# A nanobody against a Shewanella DEAD/DEAH box helicase

This site on a DEAD/DEAH box helicase from Shewanella sets greasy side chains beside charged ones and exposed loop backbone. A binder has to cover the nonpolar surface while compensating any polar group that it strips of water. The structures and binding effects described here are presumably reasonable guesses from computation, and none has been measured.

Target sequence: MQLRKWQSECVNRTLKHFNTQHRHFLCLATPGAGKTIMAAEVAAQLLEEGLIDFVLCFSPSINISQGIKSAFSKRLDCRFDGVIGAIGCSYTYQSMLSFNEDFWQLLKRNRVLVVFDEIHHCSGSSLDDANAWGEEILLNIQNQAEYTLALTVIRTANTGHATKQHSLVRSFLD

Starting nanobody: QVQLVESGGGLVQVGGSLRLSCVVSGSKYGINNVGWYRQAPGKRREMVADIIKGENIEYAGSVKGRFTISRDNAKKTSYLQMNNVKPEDTGVYYCRLVFGFDYWGQGTQVTVSS

A model of the two together, with the target as the first chain:
């Protein structure tokens, strides 16, 4: 199905950004499936041009993660379940606390697009020490990824310096 | 379903050349991370040439300067050019697709005769 005009513009801006040797892009979008479709299109074009090998997505809940899995599997016409032959996998932010060496070898040996969906939710609410560990893991993922695309509906990018929201979001502001 | 099929093995004289091919089917996208491994009789499977992050090529020390890995993404084919072969190059050669999770081919026999 065709993209809406705003989706096509965001895709073009994201790909142009990556083409100028910038590896990290933050997309502010209204809530809904429209940003997931846009992110899947970015992934498809990077894969078709041979610029990445694998796609990982992170989101705050299992329900959102399943929706991402379905949208990416459909757009990429590939399995997105992290099993042999899949082009990618959709995780919750909670699951990253259990990552083992196989996950880190994936990032080390492959060119990976990482999508952080609803990144404003990744820090949790009442887990300051756990939030610090979660942020360190996310920064390590971002640093090893070939490209990162963050999706949010909150304008923390414009006002995020006022409070410690999340160091990953701040890395996109710099 | 992803499948890897090696071909081009056979008998080759010491000092000769041989070109192995690995065709990848069932993958919609490119094959940037295909590597080559070999197993001599009674020995463990060892790396011959590997590609990391689609660009960084590593060769085993015993084949560096003699073997070259290359690829044709339009044909979804990886090649291993083997030059100046030695008796110790005898073995079964496997291609390996490192794409999230490992896929291996069935192997192709290379026999170096004096």
């Amino acid at each position: 199905m065709q993209l809406r005009k705003w989706q096509s513009e965001c895709v073009n801006r994201t790909l142009k950004h990556f083409n100028t040797q910038h590896r990290h892009f933050l997309c502010l979008a209204t809530p809904g499936a429209g940003k997931t479709i846009m992110a899947a299109e970015v992934a498809a074009q990077l894969l078709e041009e041979g610029l990445i090998d694998f796609v990982l997505c992170f989101s705050p809940s299992i329900n959102i993660s399943q929706g991402i899995k379905s949208a990416f599997s459909k757009r990429l016409d590939c399995r997105f379940d992290g099993v042999i032959g899949a082009i990618g996998c959709s995780y919750t932010y909670q699951s990253m606390l259990s990552f083992n060496e196989d996950f880190w070898q994936l990032l080390k040996r492959n060119r990976v697009l990482v999508v952080f969906d609803e990144i404003h939710h990744c820090s949790g609410s009442s887990l300051d020490d756990a939030n610090a560990w979660g942020e360190e893991i996310l920064l390590n993922i971002q640093n090893q990824a070939e490209y990162t695309l963050a999706l949010t509906v909150i304008r923390t990018a414009n006002t995020g310096h006022a409070t410690k929201q999340h160091s990953l979001v701040r890395s996109f502001l710099d | 379903q992803v499948q890897l099929v090696e071909s081009g093995g056979g008998l080759v004289q010491v000092g000769g050349s041989l070109r192995l091919s690995c065709v990848v089917s069932g993958s919609k996208y490119g094959i940037n991370n295909v590597g080559w491994y070999r197993q001599a009789p009674g020995k463990r499977r060892e790396m011959v040439a590997d590609i990391i992050k689609g660009e960084n090529i590593e060769y085993a020390g015993s084949v560096k300067g003699r073997f070259t890995i290359s690829r044709d993404n339009a044909k979804k084919t990886s090649y291993l050019q083997m030059n100046n072969v030695k008796p110790e190059d005898t073995g079964v050669y496997y291609c390996r697709l490192v794409f999230g999770f490992d896929y291996w081919g069935q192997g192709t026999q290379v026999t170096v005769s004096s």

Numbering is sequential along each chain and follows no antibody scheme. Substitutions are always in the binder, and each step builds on the current lead, the best design so far.

## The three binding loops

Step 1 makes K53G/F99R, in CDR2 and CDR3. The starting design has no reliably predicted pose, so neither old residue has assignable contacts. In simulations of the complex, the variant is predicted to bind less favorably than the start. It too lacks a dependable pose, leaving the loss unexplained.

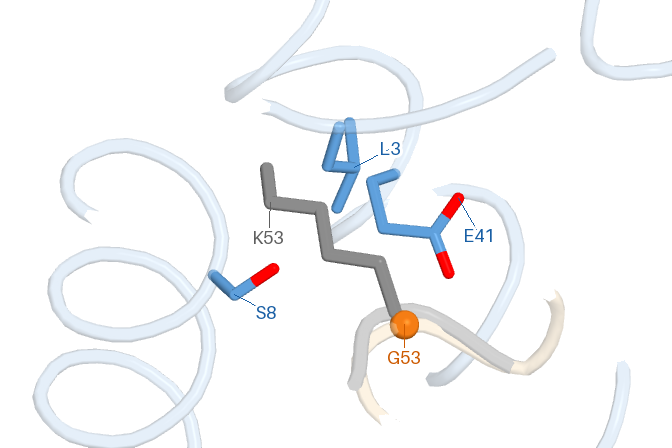
K53G with target L3, S8 and E41, the old binder laid onto the new pose (old side chain gray, new orange, target blue). Throughout, dashed lines are the polar contacts of just the one model drawn; the text follows the consensus of the predictions, so the two can differ.

Step 2 tries D50Y/K53Q in CDR2 with V98T in CDR3, again without known partners. With these substitutions, predicted binding weakens. CDR2 sheds two charges, but no settled complex shows whether that matters.

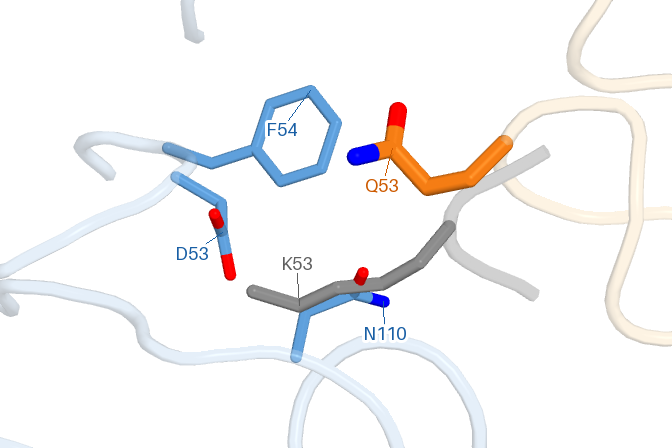
K53Q with target D53, F54 and N110, the old binder laid onto the new pose.

Step 3, Y29I/F101H/Y103N, replaces a ring in CDR1 and two in CDR3, none with defined contacts. The variant is expected to fall short of the start. Lost aromatic surface could be responsible, though the placement remains uncertain.

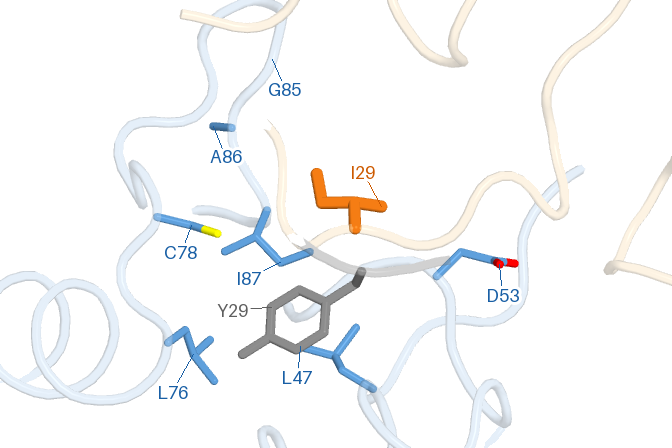
Y29I with target L47, L76 and C78.

Step 4, I52W/K53Y/F101Y, adds aromatic bulk to CDR2 and a hydroxyl to CDR3, both loops still unplaced. So edited, the binder is predicted to bind less strongly. No convincing pose emerges, so extra rings apparently do not suffice, and the start remains the current lead.

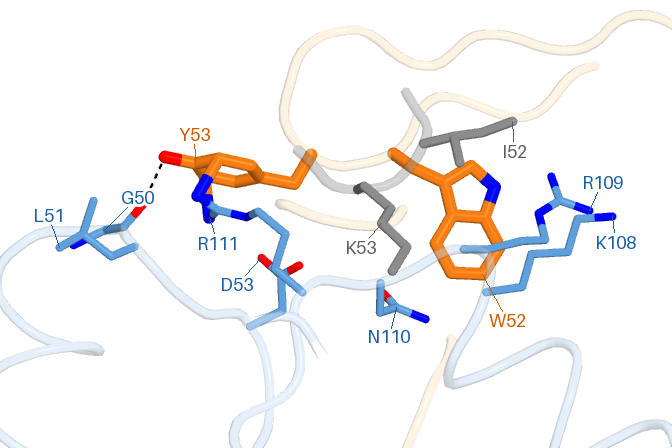
K53Y and I52W with target K108, R109, N110 and R111.

## CDR3 and the CDR2 turn

Step 5 makes G100M/F101Y/Y103M, at CDR3 positions with no established partners. This binder should bind far more avidly than the start, according to the prediction, and becomes the current lead. A defined pose appears, with M100 against target G82, Y101 on target V83 and I84, and M103 on target I84. Flexible methionines and a ring plausibly suit this nonpolar loop, though no single substitution can take the credit.

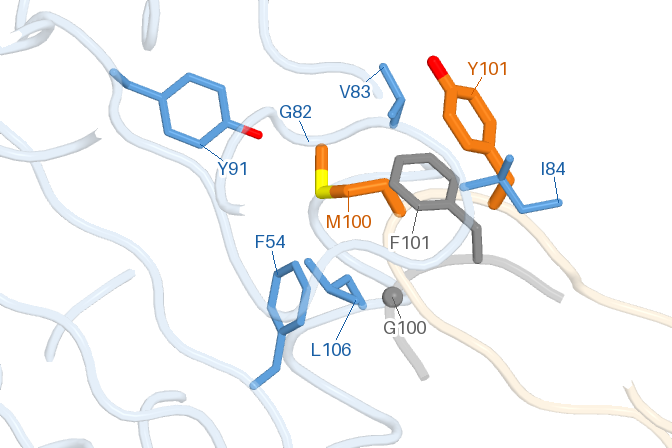
F101Y and G100M with target F54, G82, V83 and I84.

Step 6 is I52D/G54E/F99W. Binder I52 rests on target R109, G54 grazes target R111, and F99 lies against target F54. In silico, the substitutions should sharply lower predicted affinity. The pose becomes unreliable. Acids beside arginines look attractive, but a carboxylate is costly to desolvate and may be a poor replacement for isoleucine's packing.

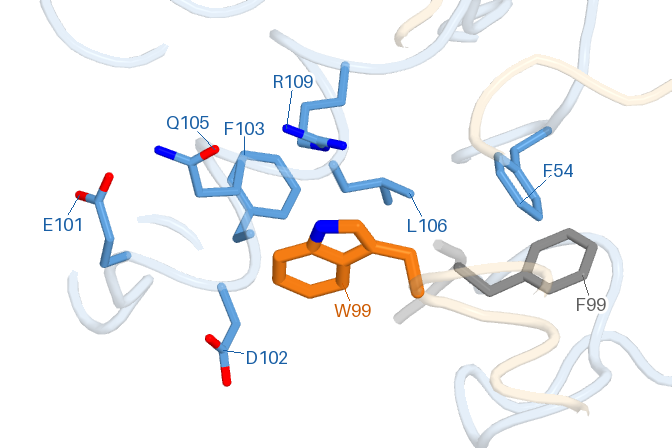
F99W with target F54, L106 and R109.

Step 7, F99M/Y101M, replaces the rings lying on target F54 and on target V83 and I84. This variant is computed to bind less favorably than the current lead. Both methionines keep those partners, M99 adds target G85, A86 and I87, and M100 gains target L56 and G88. However, binder V98 leaves target R109, and binder K28 approaches the like-charged target R75. The contacts do not clearly explain the loss; perhaps flexible chains cost more to immobilize than rings.

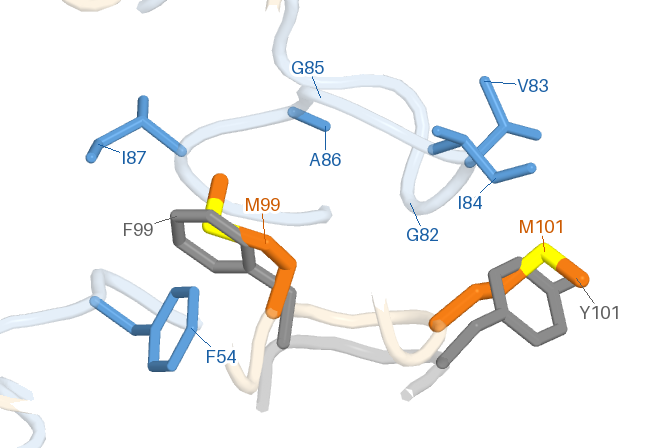
F99M and Y101M with target F54, V83, I84 and I87.

Step 8, G54A/F99W, changes the glycine brushing target R111 and the phenylalanine on target F54. With this pair, predicted binding improves greatly, and both are carried forward in the current lead. A54 now packs against target R111, while W99 spans target F54, G85, A86 and I87, although binder K28 again nears target R75. A methyl and a broad, rigid indole probably fill spare room, in unknown shares. Since F99W also features in step 6, that loss points to the accompanying acids.

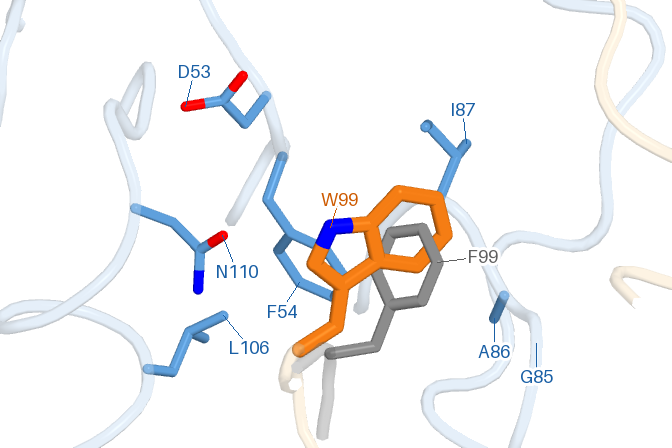
F99W with target F54, G85, A86 and I87.

## The polar rim and position 99

Step 9 makes N33T/I52E/W99M. Binder N33 hydrogen-bonds to target D53 and N110, I52 leans on target R109, and W99 covers the patch around target F54. The variant is expected to fall far short of the current lead. It has no trustworthy pose, and with all three loops altered the blame cannot be divided.

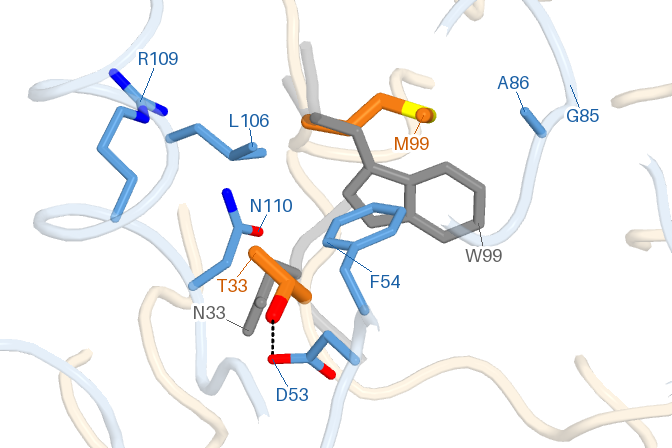
W99M and N33T with target D53, F54 and N110.

Step 10, K53D/W99V, changes that tryptophan and a well-connected lysine. Binder K53 lies along target K108 through R111, hydrogen-bonds to the backbone of target L107 and Q144, and pairs its own backbone with that of target R109. The edited binder is predicted to bind much less strongly. Its placement is unresolved. Aspartate cannot donate to backbone carbonyls as lysine can, and valine is probably too small to replace an indole.

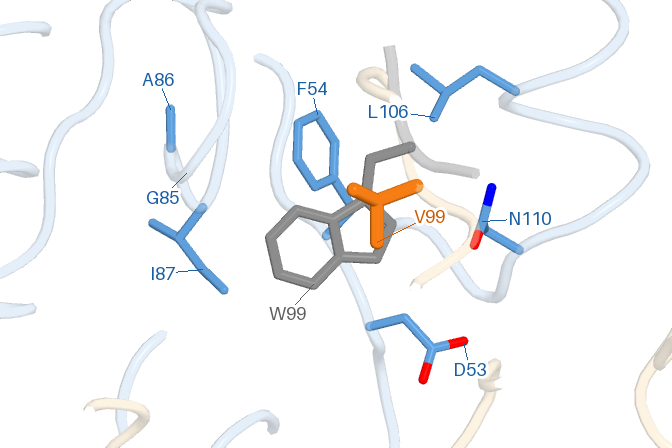
W99V with target F54, A86 and I87.

Step 11 is Y29N/D50Q. Binder Y29 nestles against target L47, E48 and C78 and hydrogen-bonds to the backbone of target L76, while D50 forms a salt bridge with target R109. The modelled variant should bind far less avidly than the current lead. No firm pose survives, plausibly because an aromatic anchor and a charge pair go together.

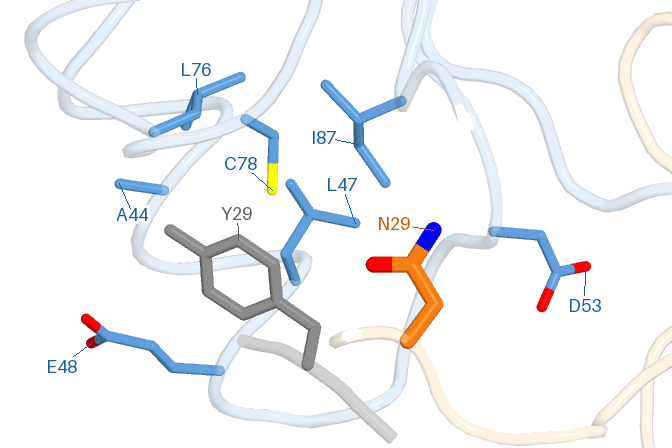
Y29N with target L47, E48, L76 and C78.

Step 12, Y29V/N32Y/W99Y, alters the same tyrosine, an asparagine bonded to target D53, and the indole on target F54. In silico, affinity is expected to drop steeply. V29 shifts to target F54, and Y32 only skims target G50, D53 and R111. Y99 keeps much of the patch and bonds to the backbone of target A86, while binder K28 gains a salt bridge to target D77. These additions apparently cannot repay the original CDR1 contacts and Y101's lost hold on target V83.

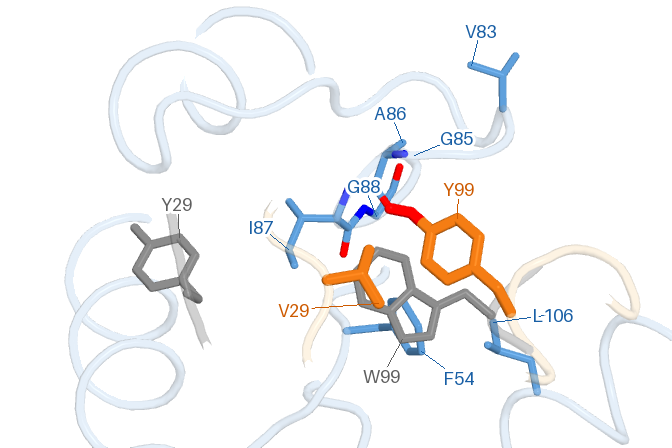
W99Y and Y29V with target F54, G85 and A86.

## The nonpolar patch and its flanks

Step 13, W99R/M103Y, replaces the residues on the target's F54 patch and on target I84. In simulations, the variant is predicted to bind less favorably than the current lead. R99 touches target F54 and L106 and hydrogen-bonds to target N110, but abandons target G85 through I87. Y103 retains target I84 and bonds to the backbone of target G85. The new hydrogen bonds seem worth less than the indole's coverage.

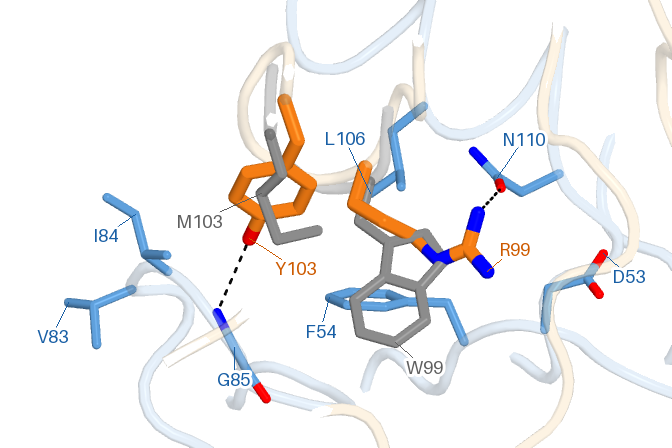
W99R and M103Y with target F54, I84, G85 and N110.

Step 14, Y29N/N32L/N33G, changes the ring beside target L47 and both asparagines bonded to target D53. With these substitutions, computed binding weakens greatly. The pose is indeterminate. Neither leucine nor glycine offers a side-chain hydrogen bond, which likely compounds the loss of the ring.

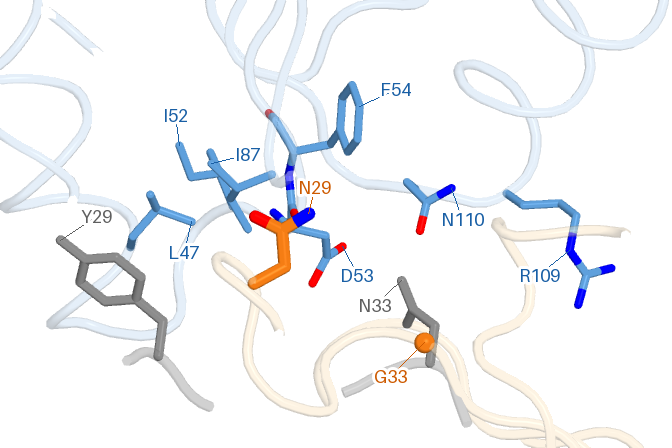
Y29N and N33G with target L47, D53 and N110, the variant laid onto the earlier design's pose.

Step 15 makes M100S/M103Y. In the current lead, M100 sits among target F54, Y91 and L106, and M103 touches target I84. The variant is expected to fall far below that lead. S100 keeps target F54 and bonds to the backbone of target V83, but misses target Y91 and L106, and W99 loses target A86. Y103 behaves as in the milder step 13, which suggests that shrinking position 100 is the larger cost.

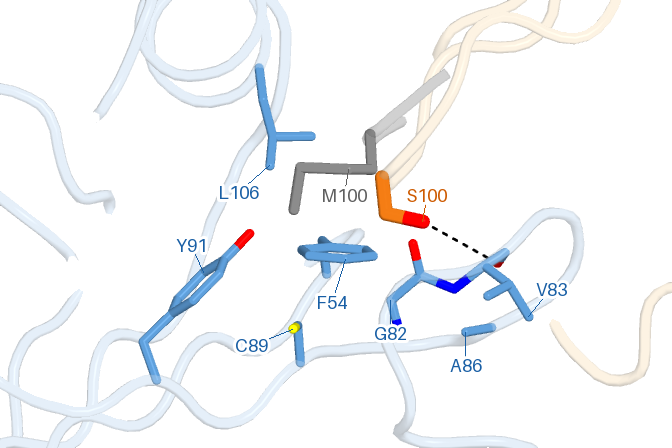
M100S with target F54, V83, Y91 and L106.

Step 16 is Y29L/I51L/I52L. Binder Y29 bonds to the backbone of target L76, I51 has no persistent partner, and I52 lies on target R109. So edited, the binder is predicted to bind much less strongly. It cannot be placed with confidence. Hydrophobicity alone seems insufficient, as leucine lacks both tyrosine's hydroxyl and isoleucine's shape.

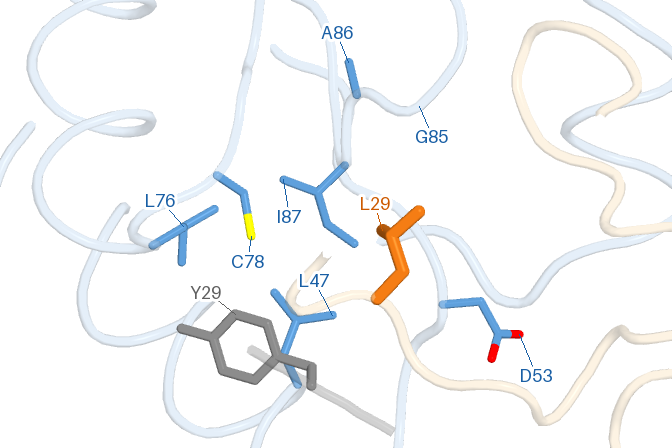
Y29L with target L47, L76 and C78, the variant laid onto the earlier design's pose.

Step 17, N33S/I51W/I52Y, changes those isoleucines and the asparagine bridging target D53 and N110. As modelled, this binder should bind far less avidly than the current lead. S33 merely brushes target R109 and N110, Y52 stays on target R109, and W51 finds no lasting partner. Binder N32 gains target R111, while M100 loses target F54. The missing hydrogen bonds are a likely cause, though added bulk may also distort CDR2.

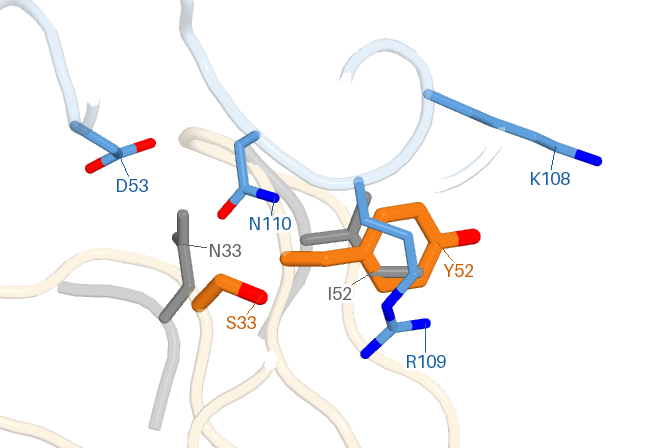
N33S and I52Y with target D53, R109 and N110.

## The whole interface

The best design by prediction comes from step 8 and carries G54A/F99W/G100M/F101Y/Y103M. Its modelled interface is well defined, and it is expected to bind far better than the start.

Final sequence: QVQLVESGGGLVQVGGSLRLSCVVSGSKYGINNVGWYRQAPGKRREMVADIIKAENIEYAGSVKGRFTISRDNAKKTSYLQMNNVKPEDTGVYYCRLVWMYDMWGQGTQVTVSS

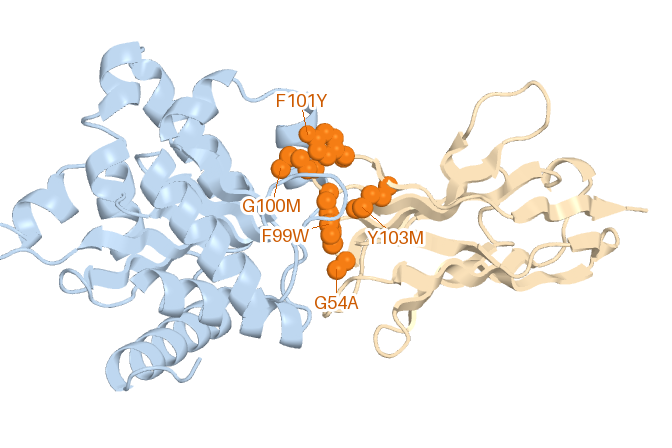
The final complex, target pale blue and binder pale orange, with side chains that differ from the start as orange spheres.

The predictions favor large, mostly nonpolar CDR3 side chains: tryptophan at 99 over target F54 and G85 through I87, methionine at 100 reaching target Y91 and L106, and Y101 and M103 around target I84. In CDR1 they favor tyrosine at 29, for packing plus a backbone hydrogen bond, and asparagines at 32 and 33 facing target D53. In CDR2 they favor D50 and I52 against target R109, lysine at 53 reaching the target backbone, and a small alanine at 54 beside target R111.

They disfavor acids at binder positions 52 to 54 despite the basic surface opposite, smaller side chains at 29, 99 or 100, and trading nonpolar coverage for extra hydrogen bonds. Because every step changes several residues, each of these preferences is an inference from combinations.